Designing a minibinder for a Sinorhizobium hydrogenase accessory protein

The target, a hydrogenase accessory protein or one domain of it: MPSAVVRALSERVRLPVVDETNIDVFLASTTGEPVNAVLFFTGDPSQRPEVDDVAVILPELLRLFRGRLRGAVVRRTAEDKLKTRFNVVVMPSLVVTWRDQLVGVLGNVRDWSEYIEKIGACLAPDAPVVVPSGGPQVVMPVPAGEIVR

The starting binder, 66 residues long: RFYLERYIKSMNKEEALKFIKYVAKFFISNEGDKELAKRVVKRLAKAAGIDPKEAEKILKEVEEEQ

Structure prediction before any mutation:
Amino acid sequence: MPSAVVRALSERVRLPVVDETNIDVFLASTTGEPVNAVLFFTGDPSQRPEVDDVAVILPELLRLFRGRLRGAVVRRTAEDKLKTRFNVVVMPSLVVTWRDQLVGVLGNVRDWSEYIEKIGACLAPDAPVVVPSGGPQVVMPVPAGEIVR
Amino acid sequence: RFYLERYIKSMNKEEALKFIKYVAKFFISNEGDKELAKRVVKRLAKAAGIDPKEAEKILKEVEEEQ
Repeated sequence: MPSAVVRALSERVRLPVVDETNIDVFLASTTGEPVNAVLFFTGDPSQRPEVDDVAVILPELLRLFRGRLRGAVVRRTAEDKLKTRFNVVVMPSLVVTWRDQLVGVLGNVRDWSEYIEKIGACLAPDAPVVVPSGGPQVVMPVPAGEIVR
Repeated sequence: RFYLERYIKSMNKEEALKFIKYVAKFFISNEGDKELAKRVVKRLAKAAGIDPKEAEKILKEVEEEQ
């Protein structure tokens, strides 16, 4: 059961809720929508109260990247079904995509500057793109100091 | 844990003020707990080095907007 803070993301902030049935439509985007998205895997709030801190900042992150990043919350019941596809190992996590392709995973709670830096890098035109199974992998040069964990 | 204090420390003053107002609205709107919102705003203002009177003004603005 999601926390009140997480529920506010869909109920008050009006972020889409995605699951296995609608995620590909969401990621495909339409004309005028950003091609990058962030997916919020929340996890079990009883085990990880820090999920609420990520929930509070997610709309602010979206506002800072206005026009470049769409956001969605992953439905709790779909998290186990989707985590392997997006390389989610821990929760909470923010997953950044380019269309349906994985660009980056920000697991656990991070510092503000780290969210800004890593999400911004994921949105750069030269960001590496990890092609899902069955497609060619596009590898772009990574500037010195871009190896982050 | 309350990571919001760590987040606001990396913001400049203008960003921090907007963030405090955003957080106040978030807690007042979703939990209806004005006392929690006051505590959170006071902690964030202290973390960001923001004048407590300025933080109180933000709280009053948010409460009146409800």

The site was mostly helical. On the target, V5, V13, V56, I57, P59 and W112 offered nonpolar surface among the charged R12, D53, E60, R63 and D111. The starting binder could not be placed there reliably. All structures and outcomes here were computed, with a predicted interface rather than an experiment deciding each comparison. Each variant was made from the running best and compared with it. Residues are the binder's unless marked as the target's.

1. With R1F and E15Q, the modelled interface improved, and this variant became the running best. The binder now had a defined pose, with the terminal F1 against target D52, D53 and V56, while Q15 in helix 2 had no consistent partner. A ring covering the target's valine is a plausible explanation, but neither swap was tested alone.

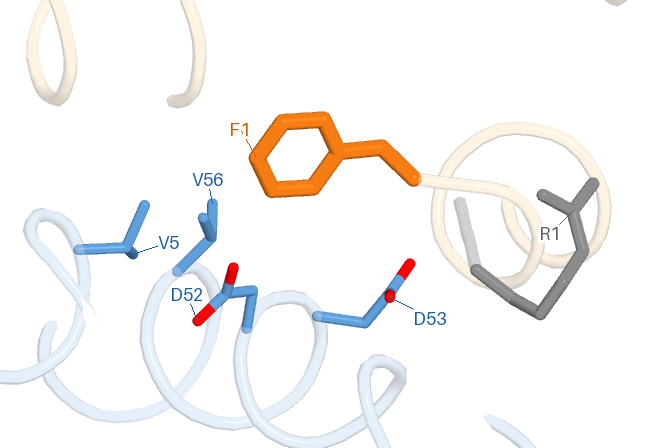
R1F near target V5, D52, D53 and V56, with the old binder laid onto the new pose, the old side chain gray, the new one orange and target residues blue. These views use one predicted model apiece and draw its polar contacts as dashes; only those that persist from model to model count as bonds in the text.

2. F1M with F26W underperformed badly in silico. F1 had covered target D52, D53 and V56, and F26, in helix 2, target V5, V56 and P59. With a flexible chain replacing one ring and a bulkier ring the other, the pose became uncertain. Either swap could have been responsible.

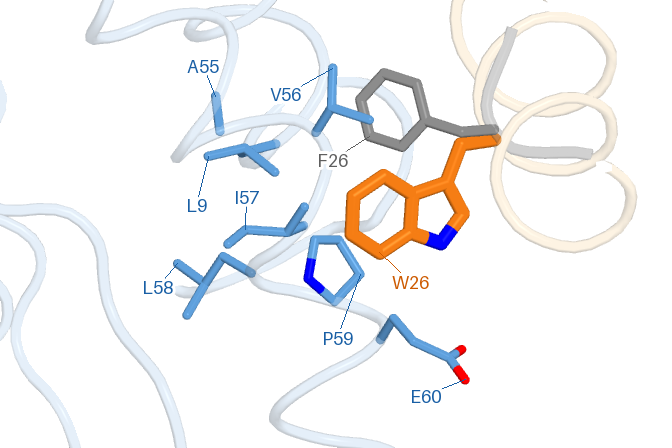
F26W overlaid on the earlier pose, near target V56, P59 and E60.

3. Y7L, in helix 1, decreased predicted affinity. Y7 had lain against target I57, R110, D111 and W112, hydrogen-bonding to the backbone of that arginine. Leucine kept the other contacts but, lacking a hydroxyl, lost the bond. Elsewhere Y22 reached target P59, while F2 and N30 lost contacts, so the cost may not have been purely local.

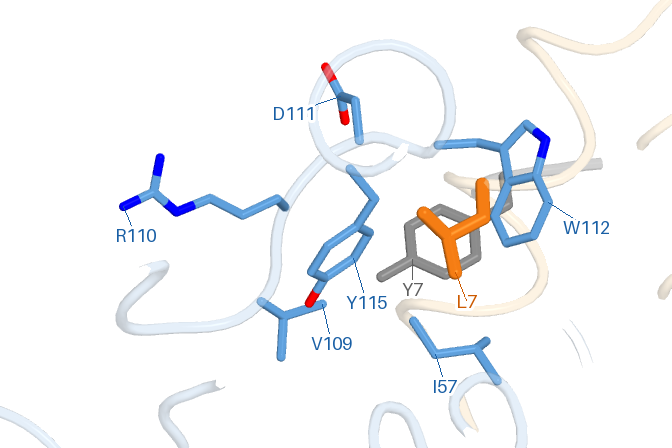
Y7L beside target I57, R110, D111 and W112.

4. The L4H variant was predicted to bind much more weakly. L4, in helix 1, had touched target D53 and V56 and bonded to the aspartate through its backbone. Histidine left no reliable pose, perhaps because a polar ring suits the valine's surface poorly.

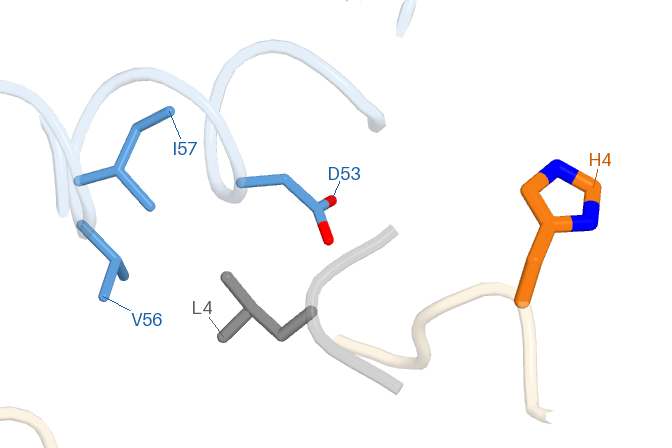
L4H overlaid on the earlier pose, near target D53, V56 and I57.

5. V40M left predicted affinity essentially unchanged, and the swap was not kept. Neither side chain at this helix 3 position engaged the target consistently, which probably explains the indifference, although N30 lost its contact with target V13.

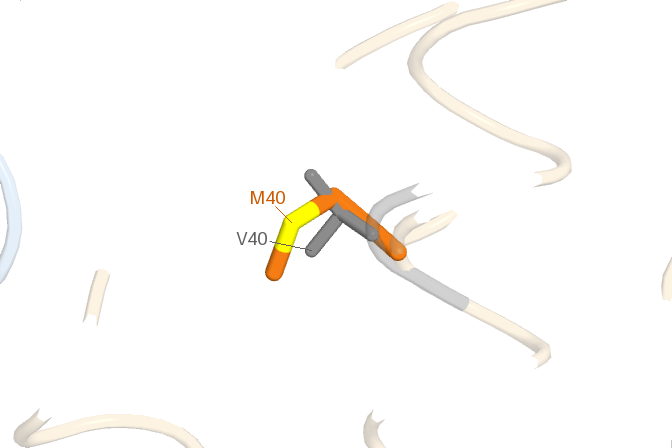
V40M, with no target residue close enough to draw.

6. After Y22N, the modelled interface deteriorated. From helix 2, Y22 had rested on target V56 and E60 and hydrogen-bonded to the valine's backbone. Asparagine is probably too short to do both jobs, and the binder's placement became doubtful.

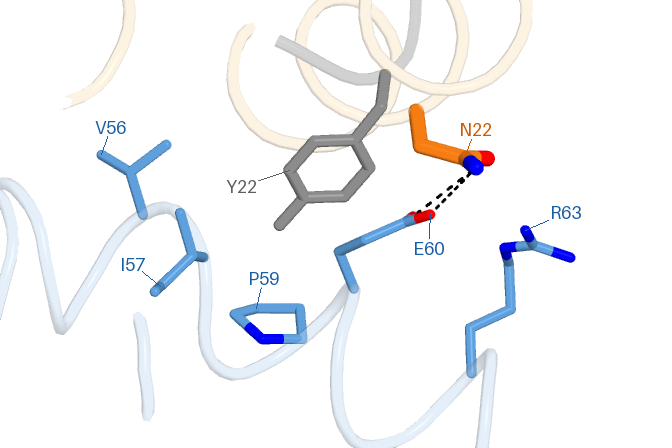
Y22N near target V56, P59 and E60.

7. Y7K and F19Y together cut predicted affinity sharply, leaving no dependable pose. Lysine removed the ring that had met target I57 and W112, and tyrosine added a hydroxyl where F19, in helix 2, had touched target I57. Both plausibly disturbed nonpolar packing, but their effects could not be separated.

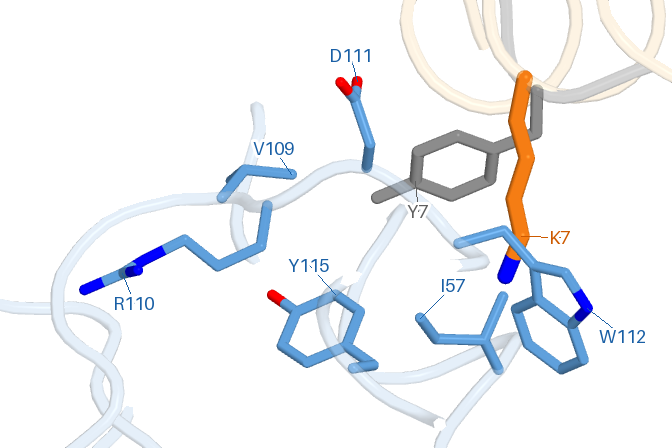
Y7K overlaid on the earlier pose, near target I57, R110 and W112.

8. With F26V, the modelled interface deteriorated severely, and the pose was no longer trustworthy. Valine is nonpolar too, but probably could not span target V5, V56 and P59 as the ring had. This single swap suggested that hydrophobicity alone was insufficient here.

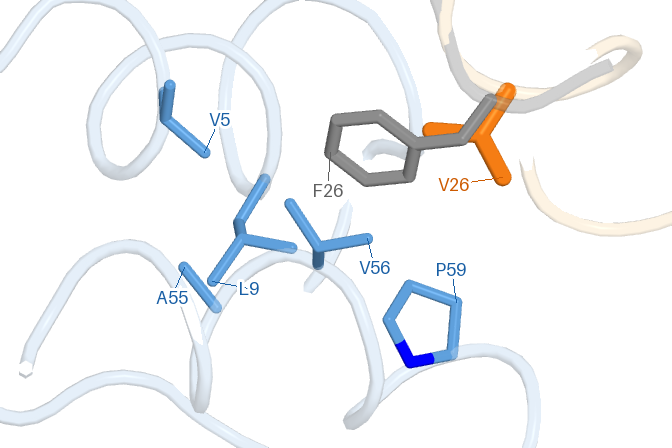
F26V overlaid on the earlier pose, near target V5, V56 and P59.

9. F2E plus M11H underperformed in silico. In the terminal loop, F2 had bonded through its backbone to target D53, while M11, between helices 1 and 2, had touched target W112. Placing one acid near another, or losing methionine's nonpolar contact, might explain why the pose became uncertain.

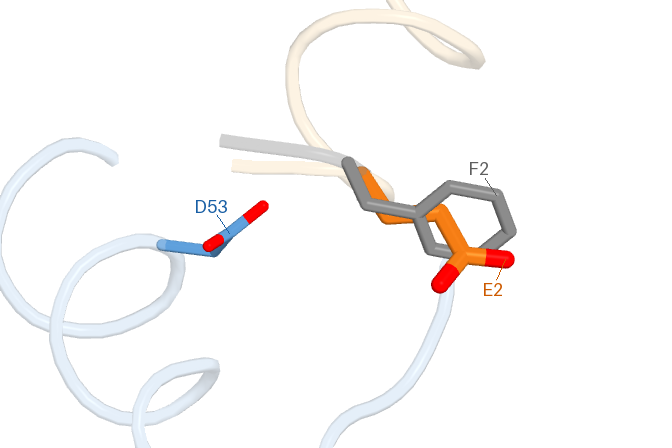
F2E beside target D53.

10. F26R and N30Y gave a variant predicted to bind far more weakly, with no settled placement. Arginine put a charge where F26 had covered nonpolar surface. Tyrosine added bulk a helical turn away, where N30 had met target R12 and V13. Either could have spoiled the fit.

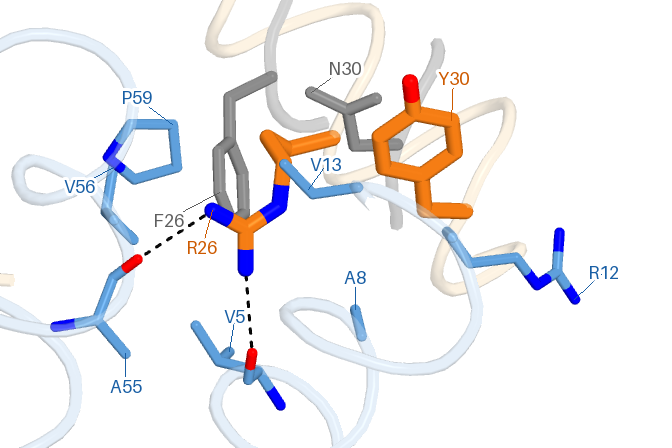
F26R and N30Y near target V5, R12, V13 and V56.

11. Predicted affinity fell steeply with F1S and F26Y. Serine removed the ring lying against target D52, D53 and V56, and tyrosine brought a hydroxyl toward the nonpolar patch around target V5 and P59. No reliable pose remained, though the pairing left open whether Y26 alone was tolerable.

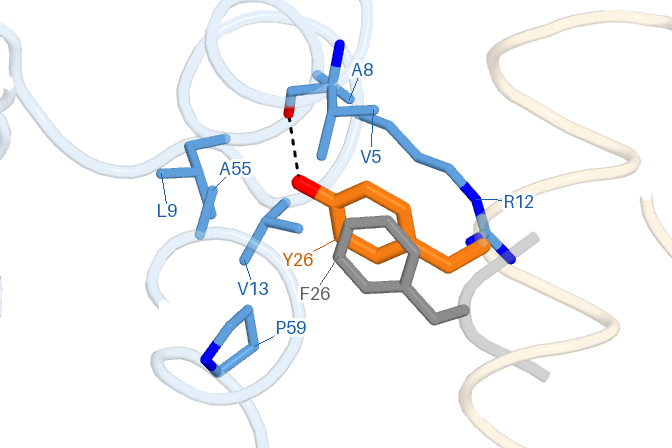
F26Y near target V5, L9, V13 and P59.

12. F2I with N30R strongly underperformed in silico and could not be positioned with confidence. F2 had bonded to target D53 through its backbone, which a branched side chain might disturb. Arginine at 30 might be repelled by target R12, which N30 had touched. Neither explanation was isolated.

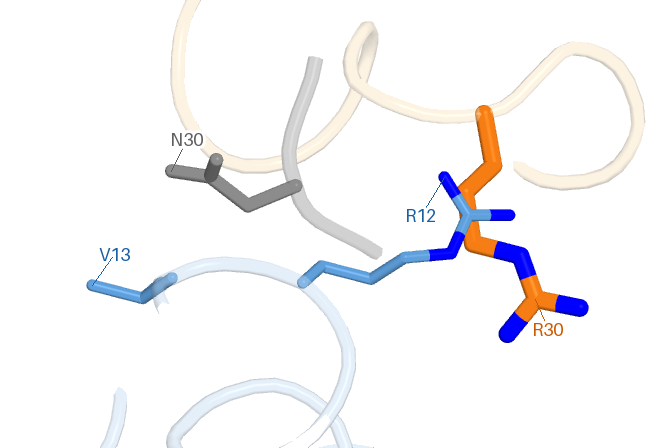
N30R overlaid on the earlier pose, near target R12 and V13.

13. V23T and E31Q, both in helix 2, decreased predicted affinity. V23 had only grazed target V56, and threonine made no lasting contact. E31 had brushed target A4, A8 and R12, whereas glutamine settled against target V5. Y22 and S29 gained contacts, but L4 lost its hold on target D53, which may have outweighed those gains.

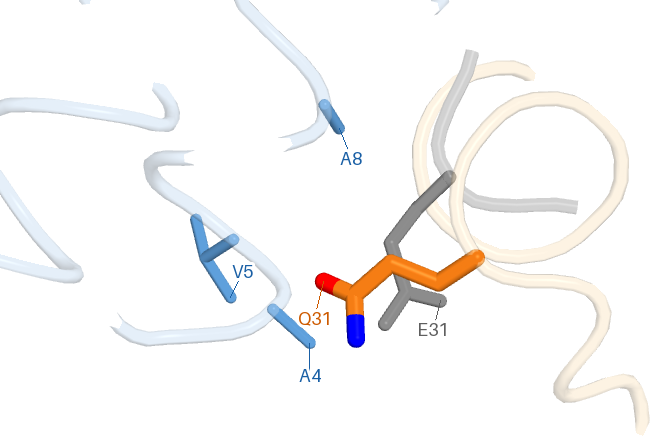
E31Q near target A4, V5 and A8.

14. With K18N and K25E in helix 2, predicted affinity increased greatly, making this the running best. Neither lysine had held a steady contact. Now N18 lay against target E60 and R63, and E25 just reached target R12. The binder shifted, bringing F2 onto target P49, E50 and D53 as Y3 left target E50 and L4 left target D53. Less positive charge near the target's arginines may have helped, but the swaps shared the credit.

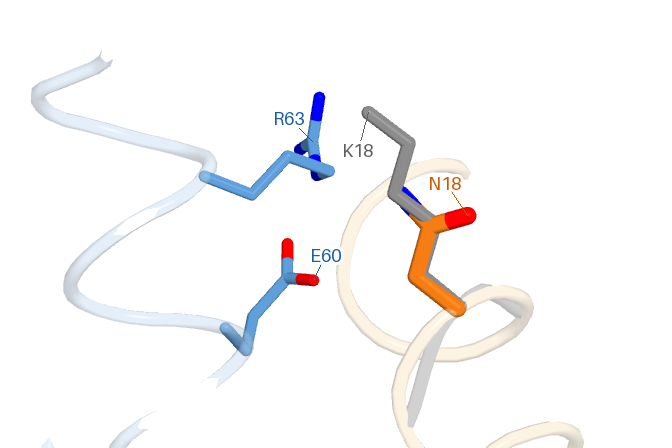
K18N near target E60 and R63, with the old binder laid onto the new pose.

15. F19W made the modelled interface deteriorate markedly. Phenylalanine had covered target V56 and I57, whereas tryptophan met target I57 and W112. The binder moved, restoring some earlier contacts but pulling F1 off target V5 and F2 off target P49 and E50. The larger ring probably did not fit the previous arrangement.

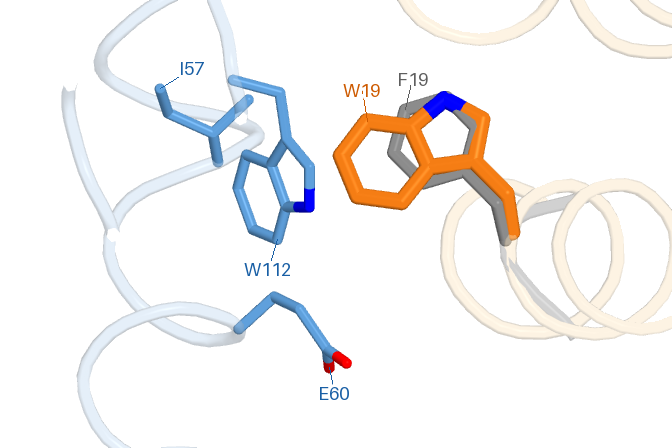
F19W near target I57, E60 and W112, with the old binder laid onto the new pose.

16. The variant with S10K and N18K was predicted to bind much more weakly. In helix 1, K10 traded serine's contact with target W112 for a salt bridge to target D111. K18 lost asparagine's contacts with target E60 and R63, and a shift in pose undid F2's packing. The new salt bridge apparently could not offset the losses, whichever swap caused them.

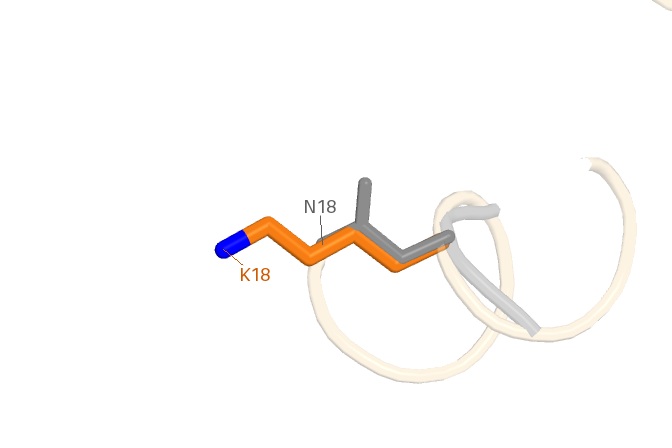
N18K, with the old binder laid onto the new pose and no target residue close enough to draw.

17. F2V alone caused a large drop in predicted affinity. Valine kept the backbone hydrogen bond to target D53 but lost the ring's packing against target P49, E50 and D53. As the binder shifted, Y7 left target D53 and S10 left target W112. The ring therefore seemed to help hold the whole pose.

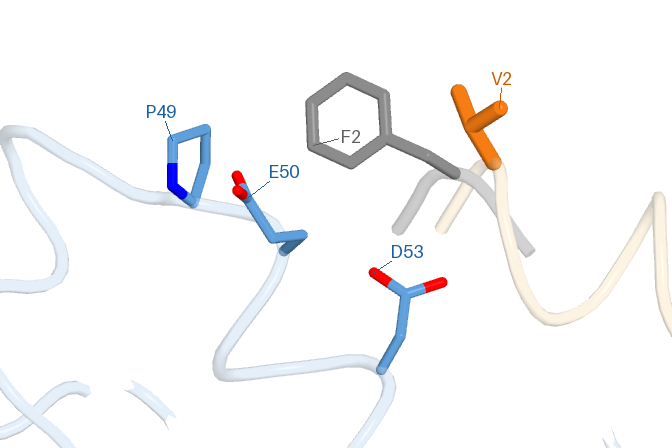
F2V near target P49, E50 and D53.

18. S10A outperformed the running best in silico and replaced it. Both side chains touched target W112, but alanine's methyl probably suits that ring better, and alanine also favors helices. Nearby, Y7 moved its hydrogen bond from the backbone of target D53 to that of target R110 and gained contact with target D111.

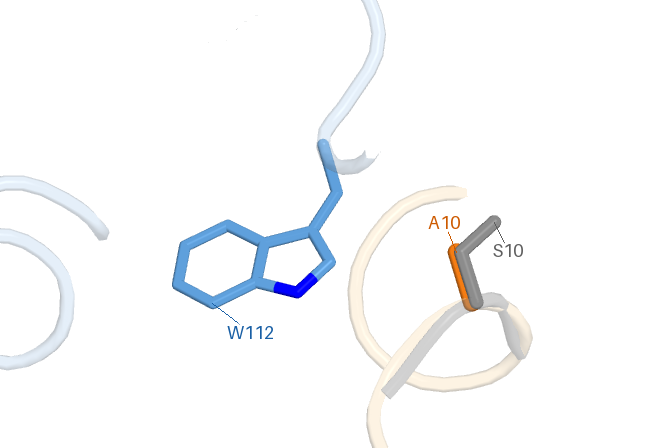
S10A beside target W112.

The best design overall carried R1F, S10A, E15Q, K18N and K25E. Its interface was confidently modelled, and it was predicted to bind far more tightly than the start.

The final sequence: FFYLERYIKAMNKEQALNFIKYVAEFFISNEGDKELAKRVVKRLAKAAGIDPKEAEKILKEVEEEQ

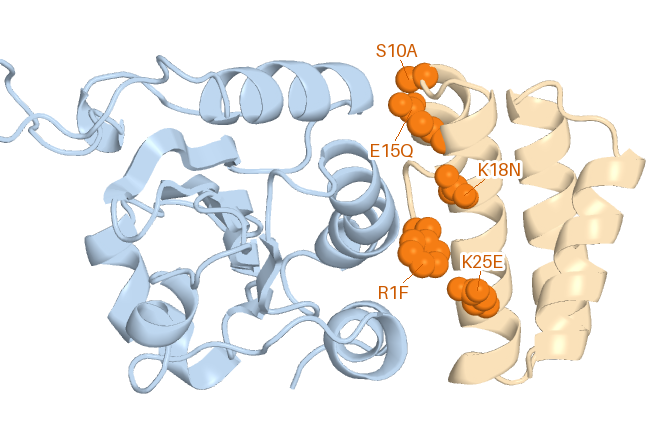
The final complex, with the target pale blue, the binder pale orange and side chains that differ from the start as orange spheres.

The predictions favored aromatic rings over the target's nonpolar patches. In the final model, F1, F19 and Y22 surrounded target V56, F2 covered target P49, E50 and D53, and F26 lay against target A4, V5 and A8. Y7 combined packing on target I57 and W112 with a hydrogen bond to the target's backbone. Single swaps supported phenylalanine at 2, 19 and 26, tyrosine at 7 and 22, and a small nonpolar residue at 10. The case for F1 rested on paired swaps.

Polar side chains completed the modelled interface: R6 paired with target D111 and E14 with target R63, Q15 bonded to target W112, N18 met target E60 and R63, and S29 and N30 bonded to target R12. The predictions argued against shrinking the rings at 2, 7, 22 and 26, enlarging F19 or putting histidine at 4, and less directly against lysine at 18.